Q: The target is a bacterial acyl-CoA-binding protein.

Target sequence: MNELDSQFHQAADEARQLRQRPDNDTLLSLYALYKQALEGDVHDCQPTSFFDFIGTAKQEAWGRLKGMPQGEAMQRYVELVRQLLV

Starting minibinder: SEEAVAEAVANFEFLGVEKVKEVKKLAKYLDKVLRKTADRQLNRQFKAVVKEMKKVRKNKKLSPGEKLDKLGEIQENFMKQAPEMIAKIKSQ

Co-folded model of the target and the binder:
Amino acid sequence: MNELDSQFHQAADEARQLRQRPDNDTLLSLYALYKQALEGDVHDCQPTSFFDFIGTAKQEAWGRLKGMPQGEAMQRYVELVRQLLV
Amino acid sequence: SEEAVAEAVANFEFLGVEKVKEVKKLAKYLDKVLRKTADRQLNRQFKAVVKEMKKVRKNKKLSPGEKLDKLGEIQENFMKQAPEMIAKIKSQ
Repeated sequence: MNELDSQFHQAADEARQLRQRPDNDTLLSLYALYKQALEGDVHDCQPTSFFDFIGTAKQEAWGRLKGMPQGEAMQRYVELVRQLLV
Repeated sequence: SEEAVAEAVANFEFLGVEKVKEVKKLAKYLDKVLRKTADRQLNRQFKAVVKEMKKVRKNKKLSPGEKLDKLGEIQENFMKQAPEMIAKIKSQ
């Protein structure tokens, strides 16, 4: 049983209570930290269409976290969600 | 609405579900057009857009969110011409 893991999943549920859309960099940070926390380093090499600029941005944001331990990603995700709720 | 915002954030939706679906569908179509167009004027227009998007993608000084915004802008401007370009390609 991991207290941080519980806090991570609770924060993911709490994100459903956000009332204002964050800017795109913040939303990409949430995505990247979530993926890094769950799956580790970017590893999905599925081809992204050149014109799929949303998928491209997601992959780059996640890729910039390469090497970040999953536990650190969980902690940063929790902190970011909690900051957005205030 | 606030519920729509909360769901979009929870699912990491940047443009809403309907728009994401449209972007992905069009992206597949444009990718195919780049590979097959014989019209030299249309090919030059595609190559110019591709070159501009590549420049944004390669710019290490831009954050991922800034890249998203700039790439979206470039593609949206191209989309204003997309129906005309699609019609020209289909007629060839």

All structures and binding effects here are predicted from modelled interfaces, not measured.

Does the binder with p.Phe14Leu, p.Lys54Val and p.Arg57Val count as stronger, weaker or unchanged?

A: Much weaker, by prediction. In the starting binder, Phe14 lies against target Leu27, Leu28, Ile54 and Lys58, while binder Lys54 and Arg57 meet target Phe50. The variant has no reliable bound structure, so the cause is unresolved. The start remains the parent sequence, on which new substitutions are made.

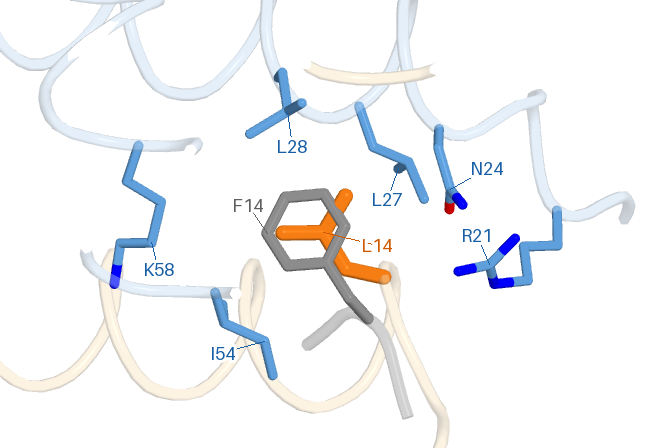
Binder p.Phe14Leu near target Arg21, Leu27, Leu28 and Ile54, with the old side chain gray, the new one orange and target residues blue. Throughout, dashed lines are the polar contacts of just the one model drawn; the description keeps to bonds found in a majority of the models.

Q: Is p.Arg57Lys with p.Leu71Phe and p.Gln75His likely to gain or lose affinity?

A: It is predicted to lose affinity, so the parent sequence stays. Binder Arg57 hydrogen-bonds to target Thr56 and the Phe50 backbone, whereas lysine only rests against Thr56. Binder positions 71 and 75 still touch target Phe53. The lost bonds may contribute, but no substitution is tested alone.

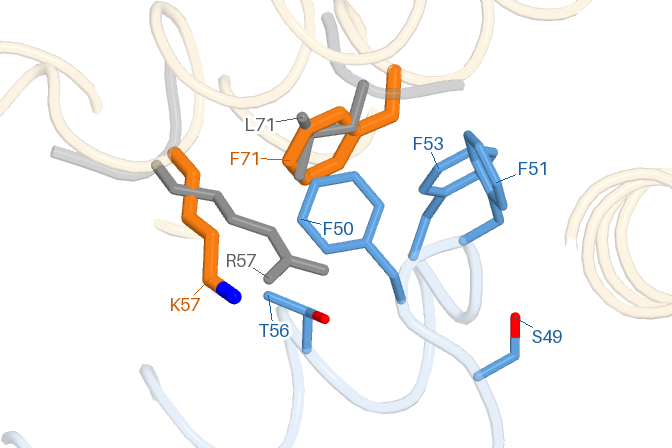
Binder p.Arg57Lys and p.Leu71Phe with target Phe50, Phe53 and Thr56.

Q: What do p.Ala8Glu, p.Phe14Gln and p.Leu71Asn mean for binding?

A: Enhanced binding is predicted, and all three carry forward. The binder shifts, and its Glu8 forms a salt bridge with target Arg16 where alanine had no lasting contact. Binder Gln14 gives up the phenylalanine's contacts, while Asn71 stays against target Phe53. The new charge pair plausibly helps, and the ring at position 14 appears dispensable.

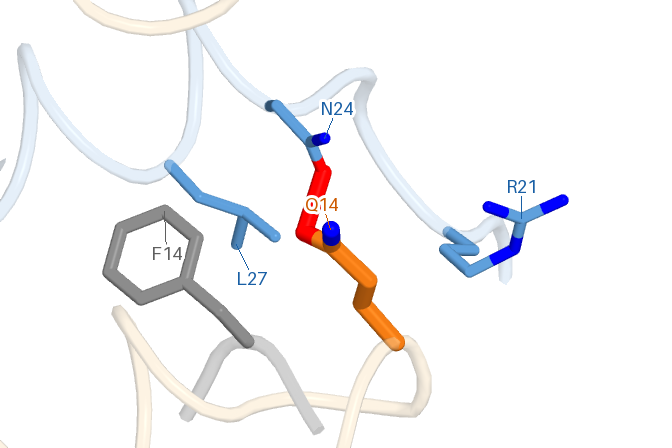
Binder p.Phe14Gln near target Arg21, Asn24 and Leu27, with the old binder overlaid on the new pose.

Q: Where does p.Met53Phe with p.Lys54Glu belong: stronger, weaker or no change?

A: Weaker in the model, and it is dropped. Binder Phe53 reaches target Phe50, Phe51 and Phe53, where methionine meets only Phe50, but binder Glu54 merely grazes Phe50. The binder moves, and its Val23 leaves target Phe53 and Ile54. Local aromatic packing may come at the expense of fit elsewhere.

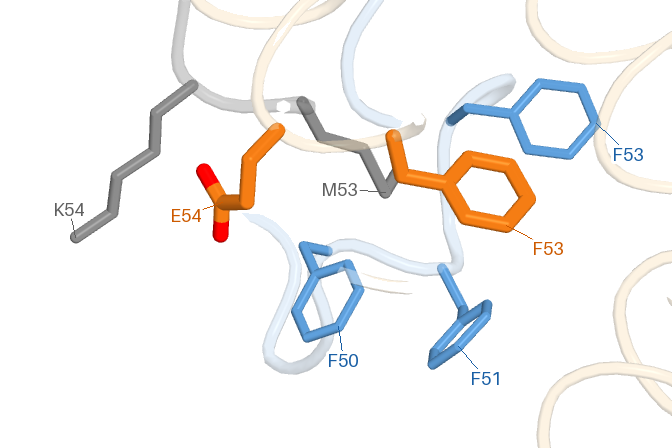
Binder p.Met53Phe and p.Lys54Glu with target Phe50, Phe51 and Phe53.

Q: Should affinity rise or fall with p.Ala4Val, p.Glu7His and p.Lys24Leu?

A: It is expected to fall sharply, so none is kept. Of these positions in the parent sequence, only Lys24 has a steady contact, a salt bridge to target Asp52. Leucine cannot pair with a charge, which makes it a suspect, but the variant yields no dependable pose to confirm this.

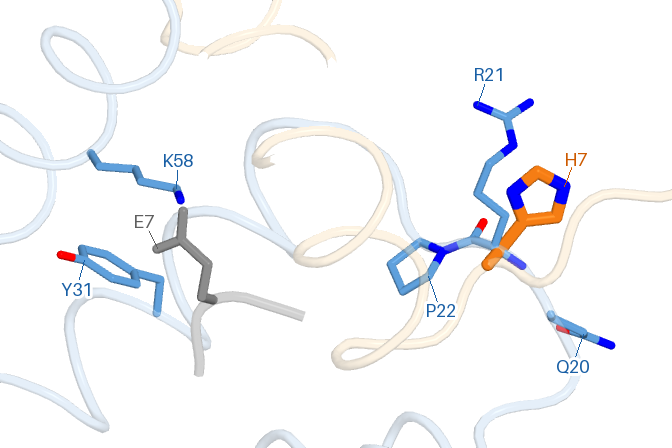
Binder p.Glu7His, overlaid on the earlier pose, with target Gln20, Arg21 and Tyr31.

Q: Summarise the effect of p.Ala4Val, p.Asn11Ile and p.Lys54Glu.

A: Predicted binding is essentially unaltered, and the parent sequence stands. Previously unengaged positions join in: binder Val4 meets target Lys35 and Glu39, and binder Ile11 meets target Leu30, Tyr31 and Tyr34. Binder Glu54 still touches target Phe50. The contacts do not explain why the added packing brings no gain.

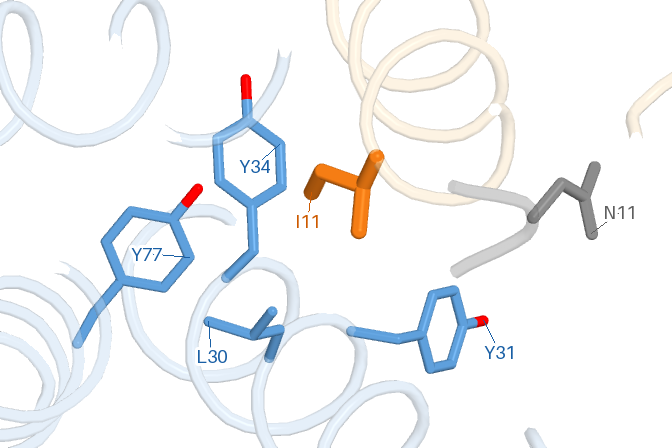
Binder p.Asn11Ile near target Leu30, Tyr31 and Tyr34, with the old binder overlaid on the new pose.

Q: Stronger, weaker or unchanged for p.Glu7His with p.Val50Ile?

A: Stronger, the prediction says, and both join the parent sequence. Binder Glu7 has no steady partner, but histidine lies against target Tyr34 and hydrogen-bonds to it, as suits a polar ring. Binder Ile50, like valine, meets target Phe50 and Phe51. Either could supply the gain, and His7 now seems an unlikely sole cause of the loss in round five.

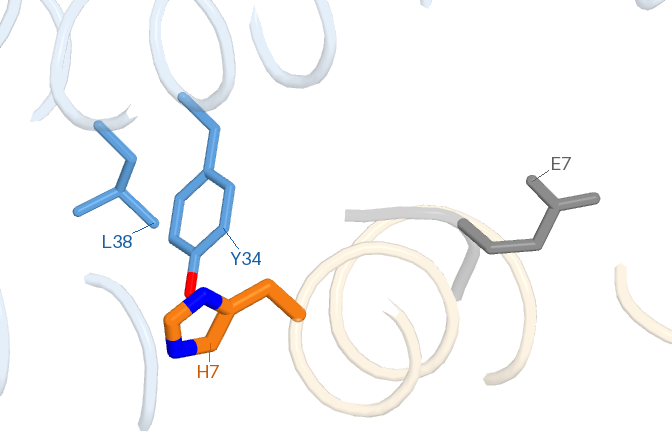
Binder p.Glu7His near target Tyr34 and Leu38, with the old binder overlaid on the new pose.

Q: Would p.Ala10Met with p.Met53Phe gain or lose affinity?

A: A large loss is predicted, and the pair is discarded. Binder Ala10 sits against target Arg16, whereas methionine only brushes target Lys58 in a shifted pose. Binder Phe53 again reaches the target's phenylalanines as binder Val23 loses contact. The bulk of the two together may unseat the helices.

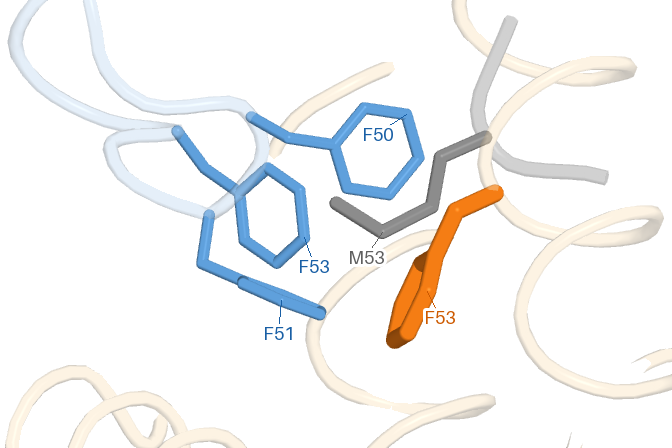
Binder p.Met53Phe with target Phe50, Phe51 and Phe53.

Q: How does binding respond to p.Phe46Tyr, p.Lys54Glu and p.Gln75Gly?

A: Modelled binding is greatly reduced, so the parent sequence holds. Binder Gln75 hydrogen-bonds to the backbone of target Phe51 and touches target Phe51 and Phe53. Glycine loses all of this and may also loosen the helix. The pose shifts, and binder Tyr46 keeps little of the old contact with target Phe51, so blame may be shared.

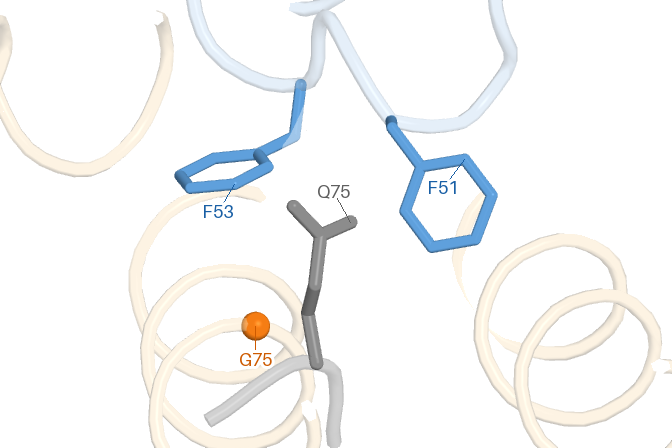
Binder p.Gln75Gly with target Phe51 and Phe53.

Q: Sort p.Phe12Asp with p.Leu68His and p.Gly72Ala: stronger, weaker or no change?

A: Far weaker as computed, and none is retained. Binder Asp12 trades packing against target Leu27, Tyr31 and Lys58 for a salt bridge to Lys58. Binder Ala72 touches target Phe53 more firmly than glycine. Binder His68 keeps leucine's neighbours, target Phe53, Ile54 and Ala57, but a polar ring may be costly in that oily patch.

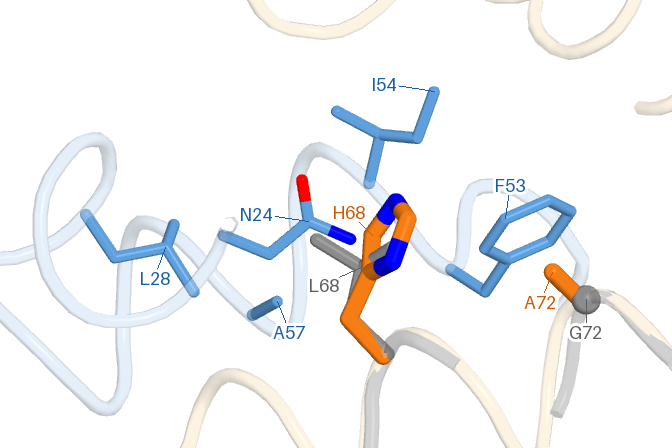
Binder p.Leu68His and p.Gly72Ala with target Phe53, Ile54 and Ala57.

Q: Is affinity likely to go up or down with p.Val20Ala and p.Leu30Tyr?

A: Far down, by prediction, leaving the parent sequence in place. Binder Val20 contacts target Ile54, and binder Leu30 contacts target Phe51. Alanine may be too short and tyrosine too bulky, although without a trustworthy model of the complex this is conjecture.

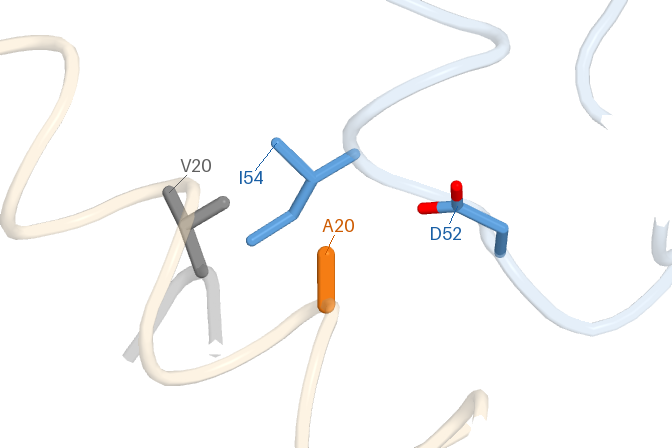
Binder p.Val20Ala, overlaid on the earlier pose, with target Asp52 and Ile54.

Q: What is the binding consequence of p.Asn11Ile, p.Phe12Asp and p.Met53Phe?

A: Predicted binding is enhanced, making this the parent sequence. At binder position 11, a hydrogen bond to target Tyr77 gives way to hydrophobic contact with target Leu27 and Leu30. Binder Asp12 pairs with target Lys58, and binder Phe53 meets target Phe50 and Phe53, although binder Lys24 loses its salt bridge. Each substitution has appeared in a round without a gain, so their value seems to depend on the surrounding sequence.

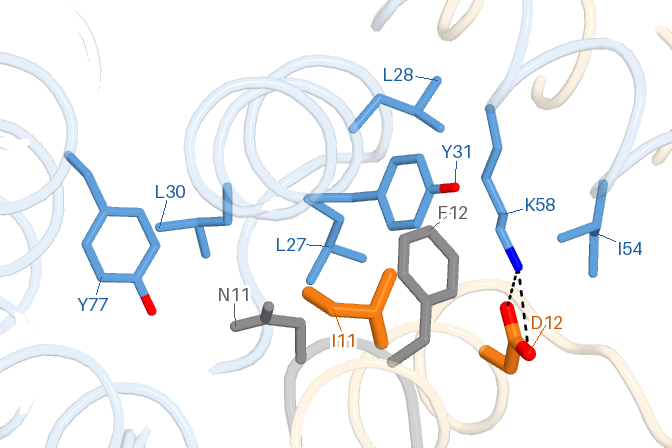
Binder p.Phe12Asp and p.Asn11Ile with target Leu27, Leu30, Tyr31 and Lys58.

Q: Do p.Ala27Lys and p.Asp69Ala make a stronger binder, a weaker one or neither?

A: A much weaker one in the model, so both are left behind. Binder Ala27 rests on target Phe51, while the long, charged lysine finds no steady partner. Binder Ala69 cannot make aspartate's hydrogen bond to target Asn24. Either loss could matter.

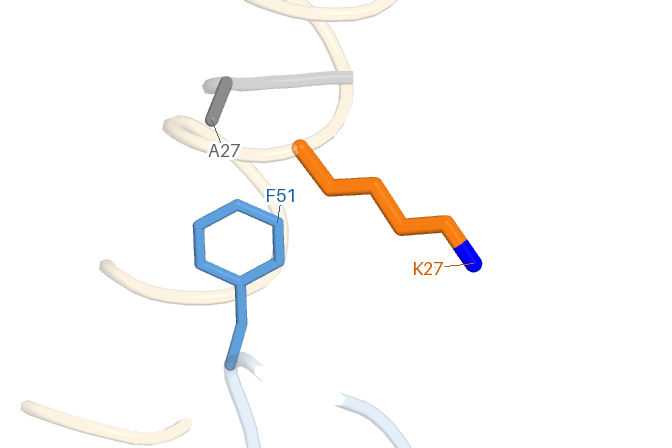
Binder p.Ala27Lys with target Phe51.

Q: Assess p.Leu15Arg with p.Gln75Leu: is affinity gained or lost?

A: A steep loss is expected, and the parent sequence is unchanged. Binder Leu15 nestles among target Asn24, Leu27, Leu28 and Ile54. Arginine loses these contacts, probably because its charge suits the largely hydrophobic patch poorly. Binder Leu75 also retains little of glutamine's contact with target Phe53.

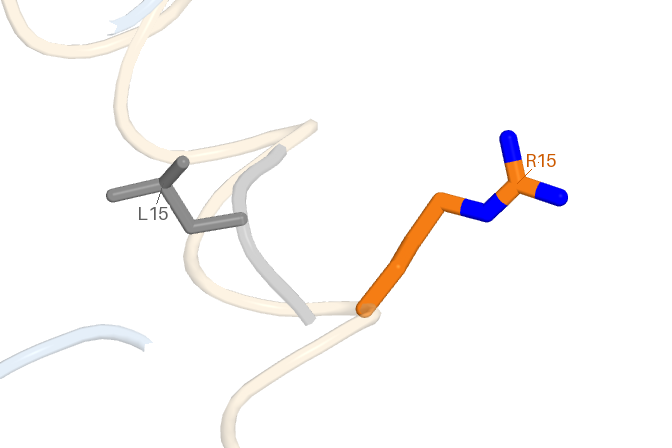
Binder p.Leu15Arg, with the old binder overlaid on the new pose.

Q: What happens to binding with p.Asp12Glu, p.Phe53Leu and p.Ser63Tyr?

A: It is predicted to be greatly reduced, and the variant is set aside. In the parent sequence, Asp12 pairs with target Lys58, Phe53 meets the target's phenylalanines, and loop residue Ser63 hydrogen-bonds to target Asp25. Tyrosine might crowd that loop, but no credible pose emerges to separate the effects.

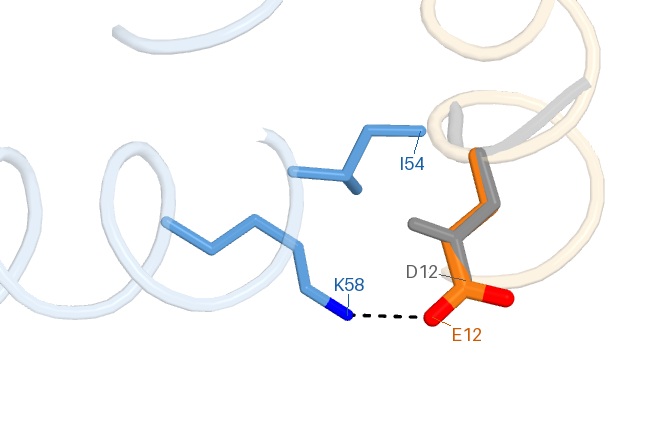
Binder p.Asp12Glu with target Ile54 and Lys58.

Q: Which bin takes p.Lys24Tyr with p.Arg57Leu: stronger, weaker or no change?

A: No appreciable change is predicted, so the parent sequence stays. Binder Tyr24 touches target Phe51 as lysine does. Binder Leu57 loses the hydrogen bond to the backbone of target Phe50 and only skims that residue. Arg57 therefore seems nonessential here, unless the tyrosine compensates.

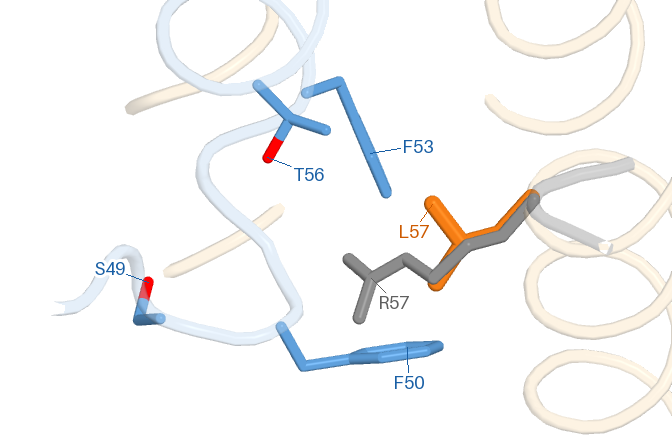
Binder p.Arg57Leu with target Ser49, Phe50, Phe53 and Thr56.

Q: Which design comes out best overall?

A: The one carrying p.Glu7His, p.Ala8Glu, p.Asn11Ile, p.Phe12Asp, p.Phe14Gln, p.Val50Ile, p.Met53Phe and p.Leu71Asn. It is predicted to bind far better than the start, with a confidently modelled interface.

Final sequence: SEEAVAHEVAIDEQLGVEKVKEVKKLAKYLDKVLRKTADRQLNRQFKAVIKEFKKVRKNKKLSPGEKLDKNGEIQENFMKQAPEMIAKIKSQ

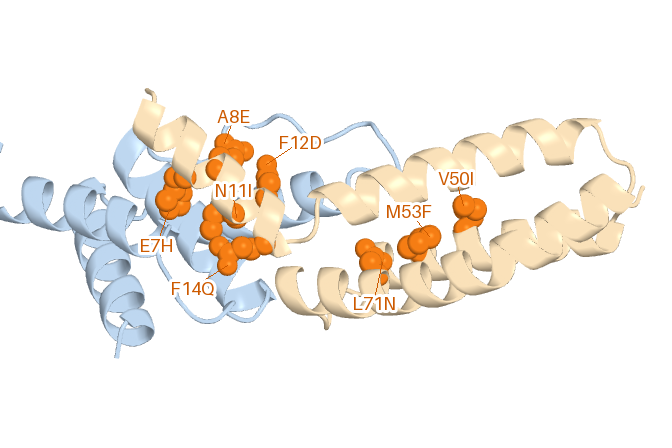
The final complex, with the target pale blue, the binder pale orange and side chains that differ from the start as orange spheres.

Q: What does this target want from a binder?

A: The predictions favor hydrophobic cover for target Phe50, Phe51, Phe53 and Ile54, supplied by binder Val20, a small Ala27, Ile50, Phe53 and Leu68. Aliphatic side chains at binder positions 11 and 15 cover the patch around target Leu27.

Around this core they favor matched polar partners. In the final model, binder His7 lies against target Tyr34 and hydrogen-bonds to target Tyr77, and acidic binder Glu8 and Asp12 both pair with target Lys58. Binder Ser63 and Asp69 hydrogen-bond to target Asp25 and Asn24, respectively. Binder Gln75 lies against target Phe53, and every variant replacing it fares worse.

The predictions lean against charge at binder positions 15 and 27, a polar ring at 68, bulk at 10, 30 and 63, and trimming 20 or 69 to alanine. Since the substitutions always come in groups, these preferences are inferences, and each is best judged by the fit of the whole interface, because added contacts alone do not ensure better predicted binding.